# Fitting a nanobody to an HPr family phosphocarrier protein

The starting design is a 119-residue nanobody with no reliably predicted position on its target, an HPr family phosphocarrier protein from Caldalkalibacillus. Every structure and binding effect here is computed, not measured.

Target: MEVVTEIYPVKKLNYQQLIQLSSIANRFASYIVIKKETFEVNAKSILALSVLPTIEGKYEIIAFGKDAKEAVDTLEYFLSNTTNQSAM

Starting nanobody: QVQLAETGGGLVQPGGARTLSCAASESVDDFIVMGWYRQAPGKPRELVAEIWLGDVANYGDSLKGRFTISRDNAANTVNLQMNNLAPEDTALYYCNAVRFRSGSKESYWGQGTQVTVSS

This is the structural model for those sequences.
Amino acid sequence: MEVVTEIYPVKKLNYQQLIQLSSIANRFASYIVIKKETFEVNAKSILALSVLPTIEGKYEIIAFGKDAKEAVDTLEYFLSNTTNQSAM
Amino acid sequence: QVQLAETGGGLVQPGGARTLSCAASESVDDFIVMGWYRQAPGKPRELVAEIWLGDVANYGDSLKGRFTISRDNAANTVNLQMNNLAPEDTALYYCNAVRFRSGSKESYWGQGTQVTVSS
């Protein structure tokens, strides 16, 4: 099953948030891609995520698999909460 | 139906420590995030700490360095270690757990456990 969503973070994503995103993504069986402009990267790989631009604007989350809906909903929820939170 | 049970509340002296535990009726790994909130009389409920799948923790702004949240899969609990407690930490502490099922957000709350810090 393929699920796609668009996310518009109000803050730039920093490296710590990419690590957190990767950790969460690895809990799901689905194949998960983060797309930003012309970059498409495996969300489960922190090395791959490190090449994403850290600029504001639209991100797409695309998941393929049996838990794809839950994976996308979880990552969308995480990113929405992260854009409204202070750093630790 | 998911049930959350808080334990560990009570009276404590200023400067003291306390560990709160939240036991869940389903695996703690079923939830994308579990956390602790608190509410003092006449104040809004506020985030104390939350822990996400992958063991990523976030903390409320006013609680830096004094509180630690952890997941204990063996005990099936999410724990809040509170150190250097002060009277302003007096509140009813609630456990919260969130998951997605069939495209819907499910949010569950415990009944709360009272922590009272008195001099």

Numbering runs sequentially along each chain, without an antibody scheme. Each step alters the current lead, the best design so far, and is compared with it.

## Step 1

Q: What happens with V33Y in the binder's CDR1 loop and F100R in CDR3?

A: The predicted effect is negative. Adding an aromatic ring and trading another for a positive charge leaves the placement uncertain, so contacts cannot explain the decline.

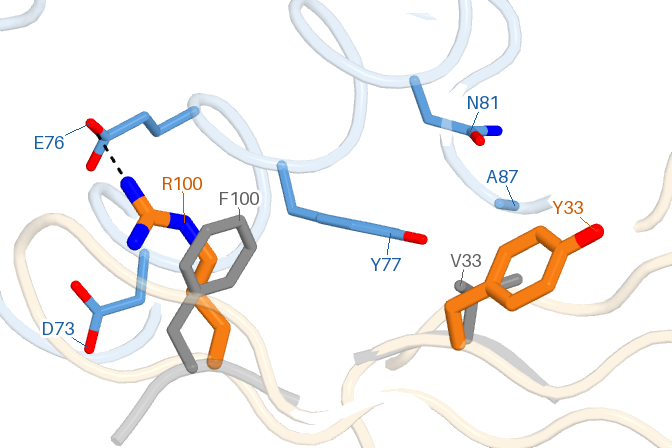
F100R and V33Y near target Asp73, Tyr77 and Asn81, with the old binder laid onto the new pose, old side chains gray, new ones orange and target residues blue. In every panel, a dashed line is a polar contact in that particular model; the text counts only contacts that most of the models share.

## Step 2

Q: How do D29E in CDR1 and G103Q in CDR3 fare?

A: They have a negative predicted effect. One lengthens an acidic side chain and the other replaces a flexible glycine, but there is no dependable interface to interpret.

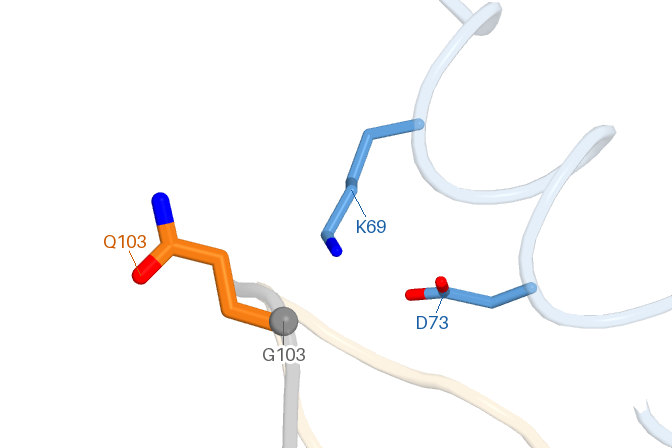
G103Q with target Lys69 and Asp73.

## Step 3

Q: What follows from A57I in CDR2 and S104K in CDR3?

A: The predicted effect is strongly positive, and this becomes the current lead. The binder now settles against the target's helices. Yet its Ile57 only grazes target Gln20, and its Lys104 makes no lasting contact. Direct contacts do not explain the gain, which may come from an influence of either substitution on loop shape.

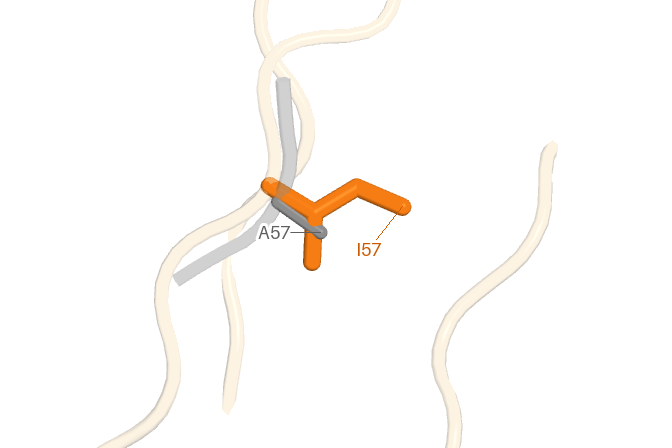
A57I, with no target residue close enough to be drawn.

## Step 4

Q: What do W52L and G54N, both in CDR2, do?

A: Their predicted effect is strongly negative, and the placement becomes uncertain. In the current lead, binder Trp52 rests on target Ile24, Tyr77 and Phe78, while binder Gly54 skims target Ser23 and Arg27. Leucine probably covers less of that hydrophobic patch, and asparagine may crowd the loop.

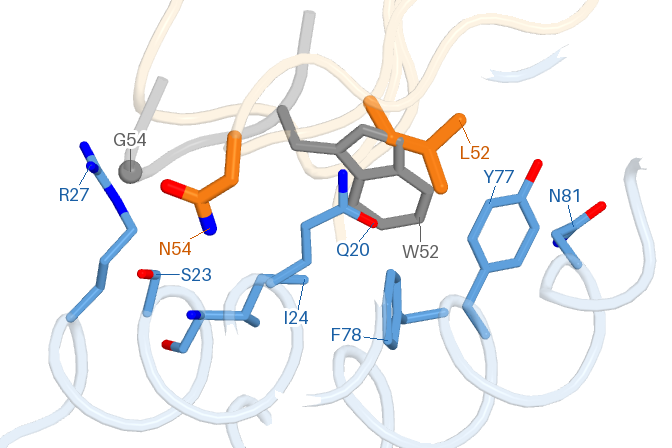
W52L and G54N with target Ser23, Ile24, Arg27, Tyr77 and Phe78.

## Step 5

Q: How does the design respond to Y59F in CDR2 and G103H in CDR3?

A: The predicted effect is negative. Without its hydroxyl, binder residue 59 loses a faint contact with target Met88. Binder His103 lies against target Lys69, where glycine only brushed Lys69 and Asp73. These small shifts offer no clear explanation.

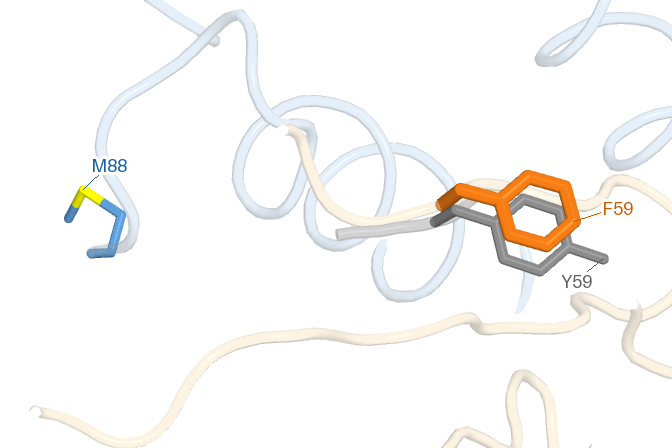
Y59F with target Met88.

## Step 6

Q: What comes of adding two acidic residues, L53D in CDR2 and G103D in CDR3?

A: The pair has a strongly negative predicted effect and leaves no reliable placement. Binder Leu53 lies against target Ile24, Arg27 and Phe28, a largely nonpolar surface that a short, charged aspartate probably suits poorly. Binder Asp103 might also be repelled by target Asp73.

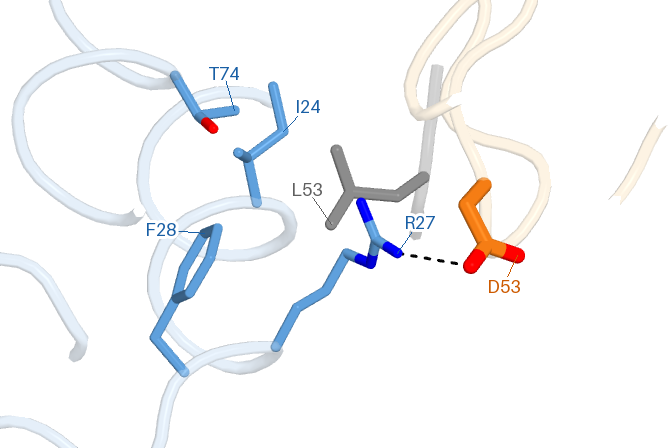
L53D with target Ile24, Arg27 and Phe28.

## Step 7

Q: What about E50L and L53K in CDR2?

A: The predicted effect is about neutral, so the current lead stays. Binder Leu50 replaces a hydrogen bond to target Asn81 with light touches on Asn81 and Gln85. Binder Lys53 gives up target Ile24 and Phe28, but stays against Arg27 and forms a salt bridge with Glu70.

Elsewhere, binder Val33 gains packing on target Tyr77, binder Asn58 gains a hydrogen bond to target Gln20, and binder Val56 loses target Phe78. The gains and losses appear to cancel.

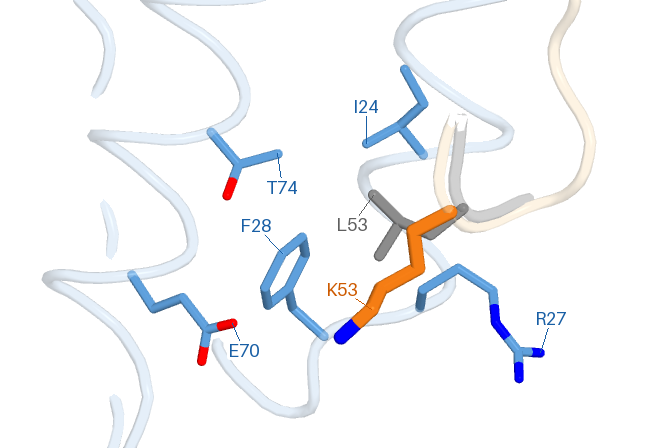
L53K with target Ile24, Arg27, Phe28 and Glu70.

## Step 8

Q: What results from I32V in CDR1 and L53I in CDR2?

A: The predicted effect is positive, and both substitutions join Ile57 and Lys104 in the current lead. Binder residue 32 still meets target Thr74, and residue 53 still meets target Ile24, Arg27 and Phe28. The new contact is elsewhere, a hydrogen bond from binder Asn58 to target Gln20. The reshaped side chains may seat the loops better, though neither can be credited alone.

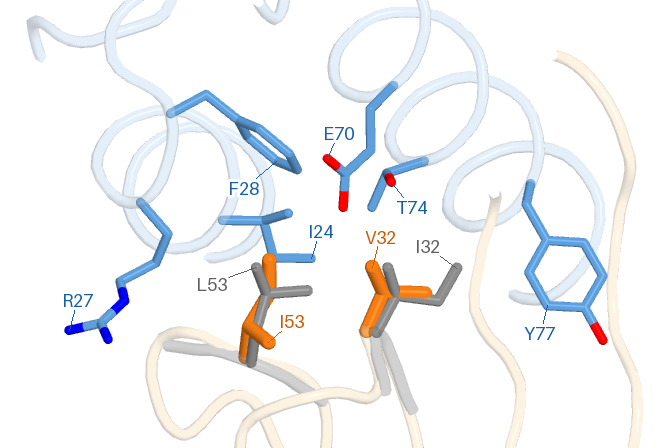
L53I and I32V with target Ile24, Arg27, Phe28 and Thr74.

## Step 9

Q: What happens when two glycines are replaced, by G54F in CDR2 and G103L in CDR3?

A: A strongly negative effect is predicted, with no settled binding position. Binder Gly54 sits lightly by target Ser23 and Arg27, and binder Gly103 by target Lys69 and Asp73. Bulky hydrophobic groups may fit these polar surroundings badly, or the loops may need glycine's backbone freedom.

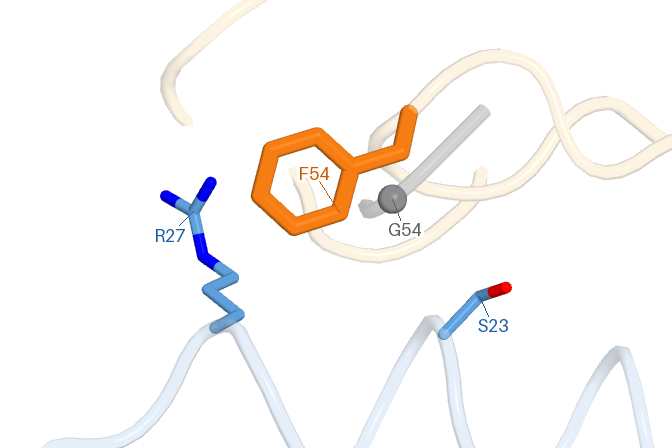
G54F with target Ser23 and Arg27.

## Step 10

Q: How do I53V in CDR2 and F100Y in CDR3 compare with the current lead?

A: Their predicted effect is strongly negative. The shorter binder Val53 keeps target Arg27 and Phe28 but loses Ile24. Binder Phe100 spans target Asp73, Thr74 and Tyr77, whereas tyrosine keeps only Asp73, adding a hydrogen bond to its backbone. That bond apparently cannot make up for the lost packing.

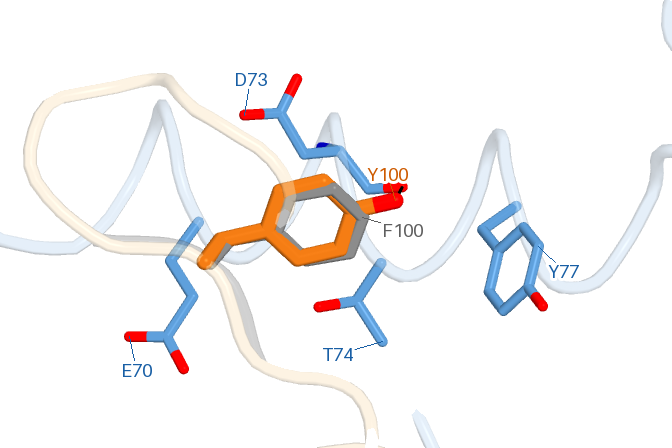
F100Y with target Asp73, Thr74 and Tyr77.

## Step 11

Q: What is the effect of E50L with W52Y, both in CDR2?

A: It is predicted to be negative. Binder Leu50 presses on target Asn81, which glutamate only brushes in the current lead. Binder Tyr52, however, keeps target Ile24 and Phe78 while losing Thr74 and Tyr77. Binder Asn58 also loses its bond to target Gln20, and binder Val98 leaves target Tyr77. The smaller ring is the likelier cause, since E50L was part of a neutral pair in step 7.

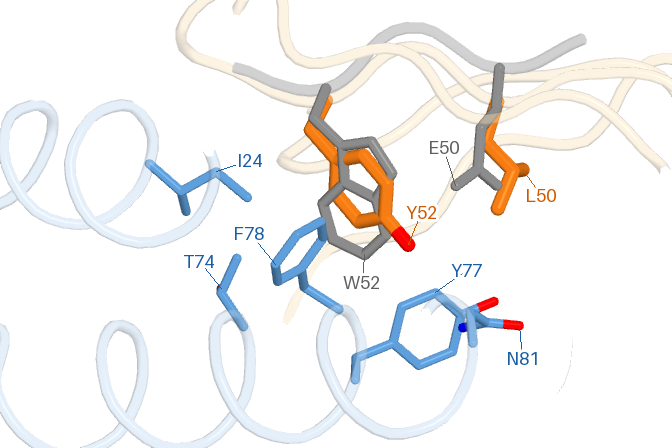
W52Y and E50L with target Ile24, Thr74, Tyr77, Phe78 and Asn81.

## Step 12

Q: What does V33M in CDR1 do alongside F100Y in CDR3?

A: Together they have a negative predicted effect. Binder Met33 rests on target Tyr77 as valine does. Binder Tyr100 again trades target Thr74 and Tyr77 for a hydrogen bond to the Asp73 backbone. This repeated loss suggests that phenylalanine fits better, and the larger decline in step 10 hints that I53V costs more than V33M.

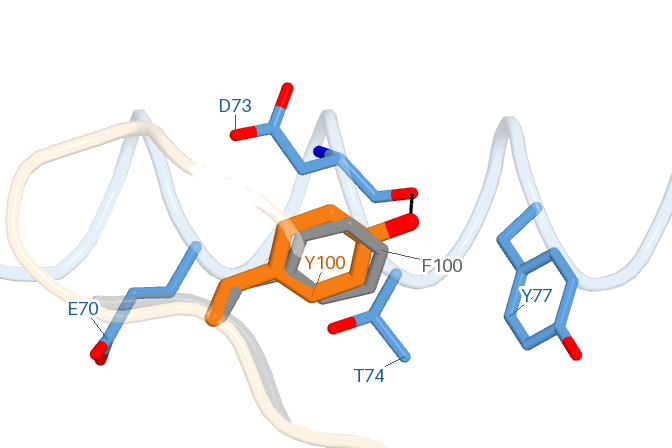
F100Y with target Asp73, Thr74 and Tyr77.

## Step 13

Q: Where do I53A and V56T in CDR2 take the design?

A: The predicted effect is strongly negative, and the placement is no longer dependable. Alanine removes most of the side chain that binder Ile53 lays on target Ile24, Arg27 and Phe28. Threonine adds a hydroxyl where binder Val56 meets target Gln20, Ile24 and Phe78. Both plausibly weaken the hydrophobic cover around target Ile24.

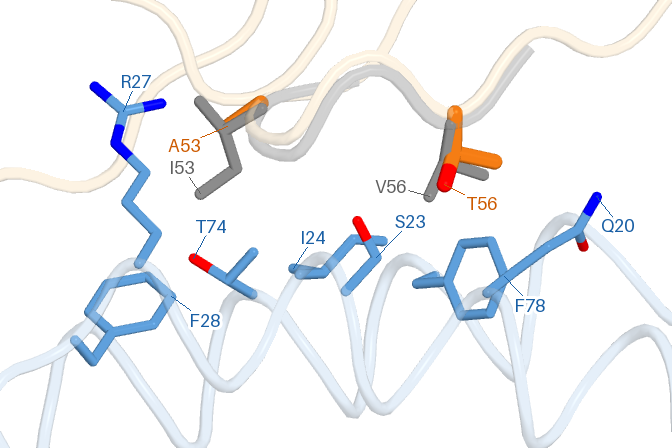
V56T and I53A with target Gln20, Ile24, Arg27, Phe28 and Phe78.

## Step 14

Q: How does CDR2 take two aspartates, G54D and N58D?

A: A strongly negative predicted effect follows, with an uncertain placement. Binder Asp54 brings no evident benefit, although the glycine it replaces lies near the positive target Arg27. Binder Asp58 lacks asparagine's side-chain donor, which may break the hydrogen bond to target Gln20.

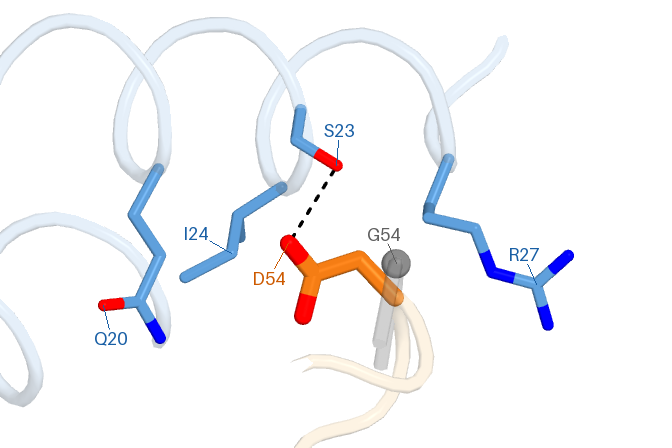
G54D with target Gln20, Ser23, Ile24 and Arg27.

## Step 15

Q: What happens with V32Y in CDR1 and F100V in CDR3?

A: The predicted effect is strongly negative, and no reliable interface remains. Tyrosine may be too large where binder Val32 meets target Thr74. Valine is probably too small to span target Asp73, Thr74 and Tyr77 as binder Phe100 does.

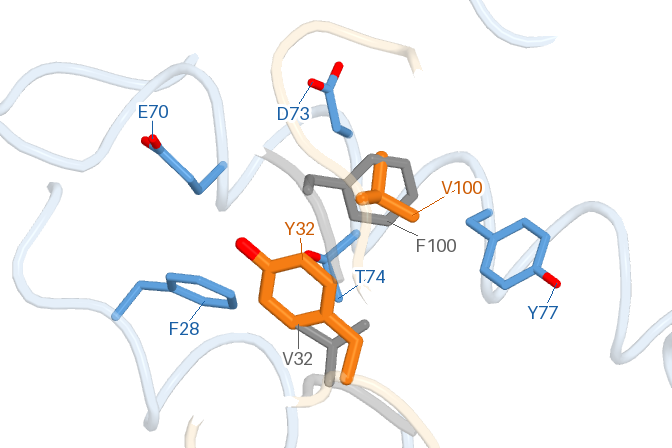
F100V and V32Y with target Asp73, Thr74 and Tyr77.

## Step 16

Q: What do V56H and N58L in CDR2 bring?

A: They bring a strongly negative predicted effect. Binder His56 keeps target Gln20 and Phe78 and adds a hydrogen bond to Gln20, but loses Ile24. Binder Leu58 cannot make asparagine's bond to target Gln20 and only grazes target Thr83. Moving the hydrogen bond while uncovering target Ile24 appears to be a poor trade.

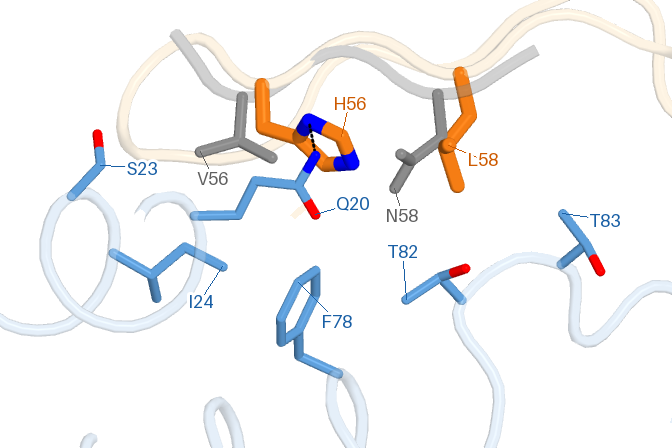
V56H and N58L with target Gln20, Ile24, Phe78 and Thr83.

## The best design and what the target wants

The best design comes from step 8 and carries I32V, L53I, A57I and S104K. It is predicted to be far better than the start, with a confidently modelled interface.

Final nanobody: QVQLAETGGGLVQPGGARTLSCAASESVDDFVVMGWYRQAPGKPRELVAEIWIGDVINYGDSLKGRFTISRDNAANTVNLQMNNLAPEDTALYYCNAVRFRSGKKESYWGQGTQVTVSS

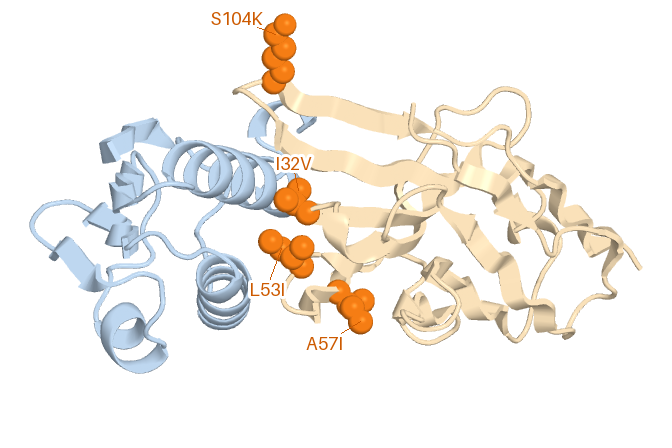
The final complex, with the target pale blue, the binder pale orange and side chains that differ from the start as orange spheres.

The predictions favor broad hydrophobic coverage of the target's helical face around Ile24, Thr74, Tyr77 and Phe78, all of which binder Trp52 reaches. Beside it, they favor compact, nonpolar binder Val56 and a side chain at 53 long enough to cover target Ile24, Arg27 and Phe28. Isoleucine serves there in the best design, while lysine appears tolerable when it reaches target Glu70.

Binder Phe100 spans target Asp73, Thr74 and Tyr77, supported by binder Val32 on target Thr74 and binder Val33, Val98 and Lys105 on target Tyr77. Binder Asn58 supplies a hydrogen bond to target Gln20. Binder Ile57 and Lys104 are worth keeping as a pair despite their scant contact.

Because substitutions come in pairs, each preference is an inference. The predictions disfavor smaller side chains at binder positions 52, 53 and 100, polar ones at 56, a bulky ring at 32, and replacing Asn58, Gly54 or Gly103. They also argue against giving up hydrophobic packing for a single hydrogen bond, as tyrosine does at binder position 100.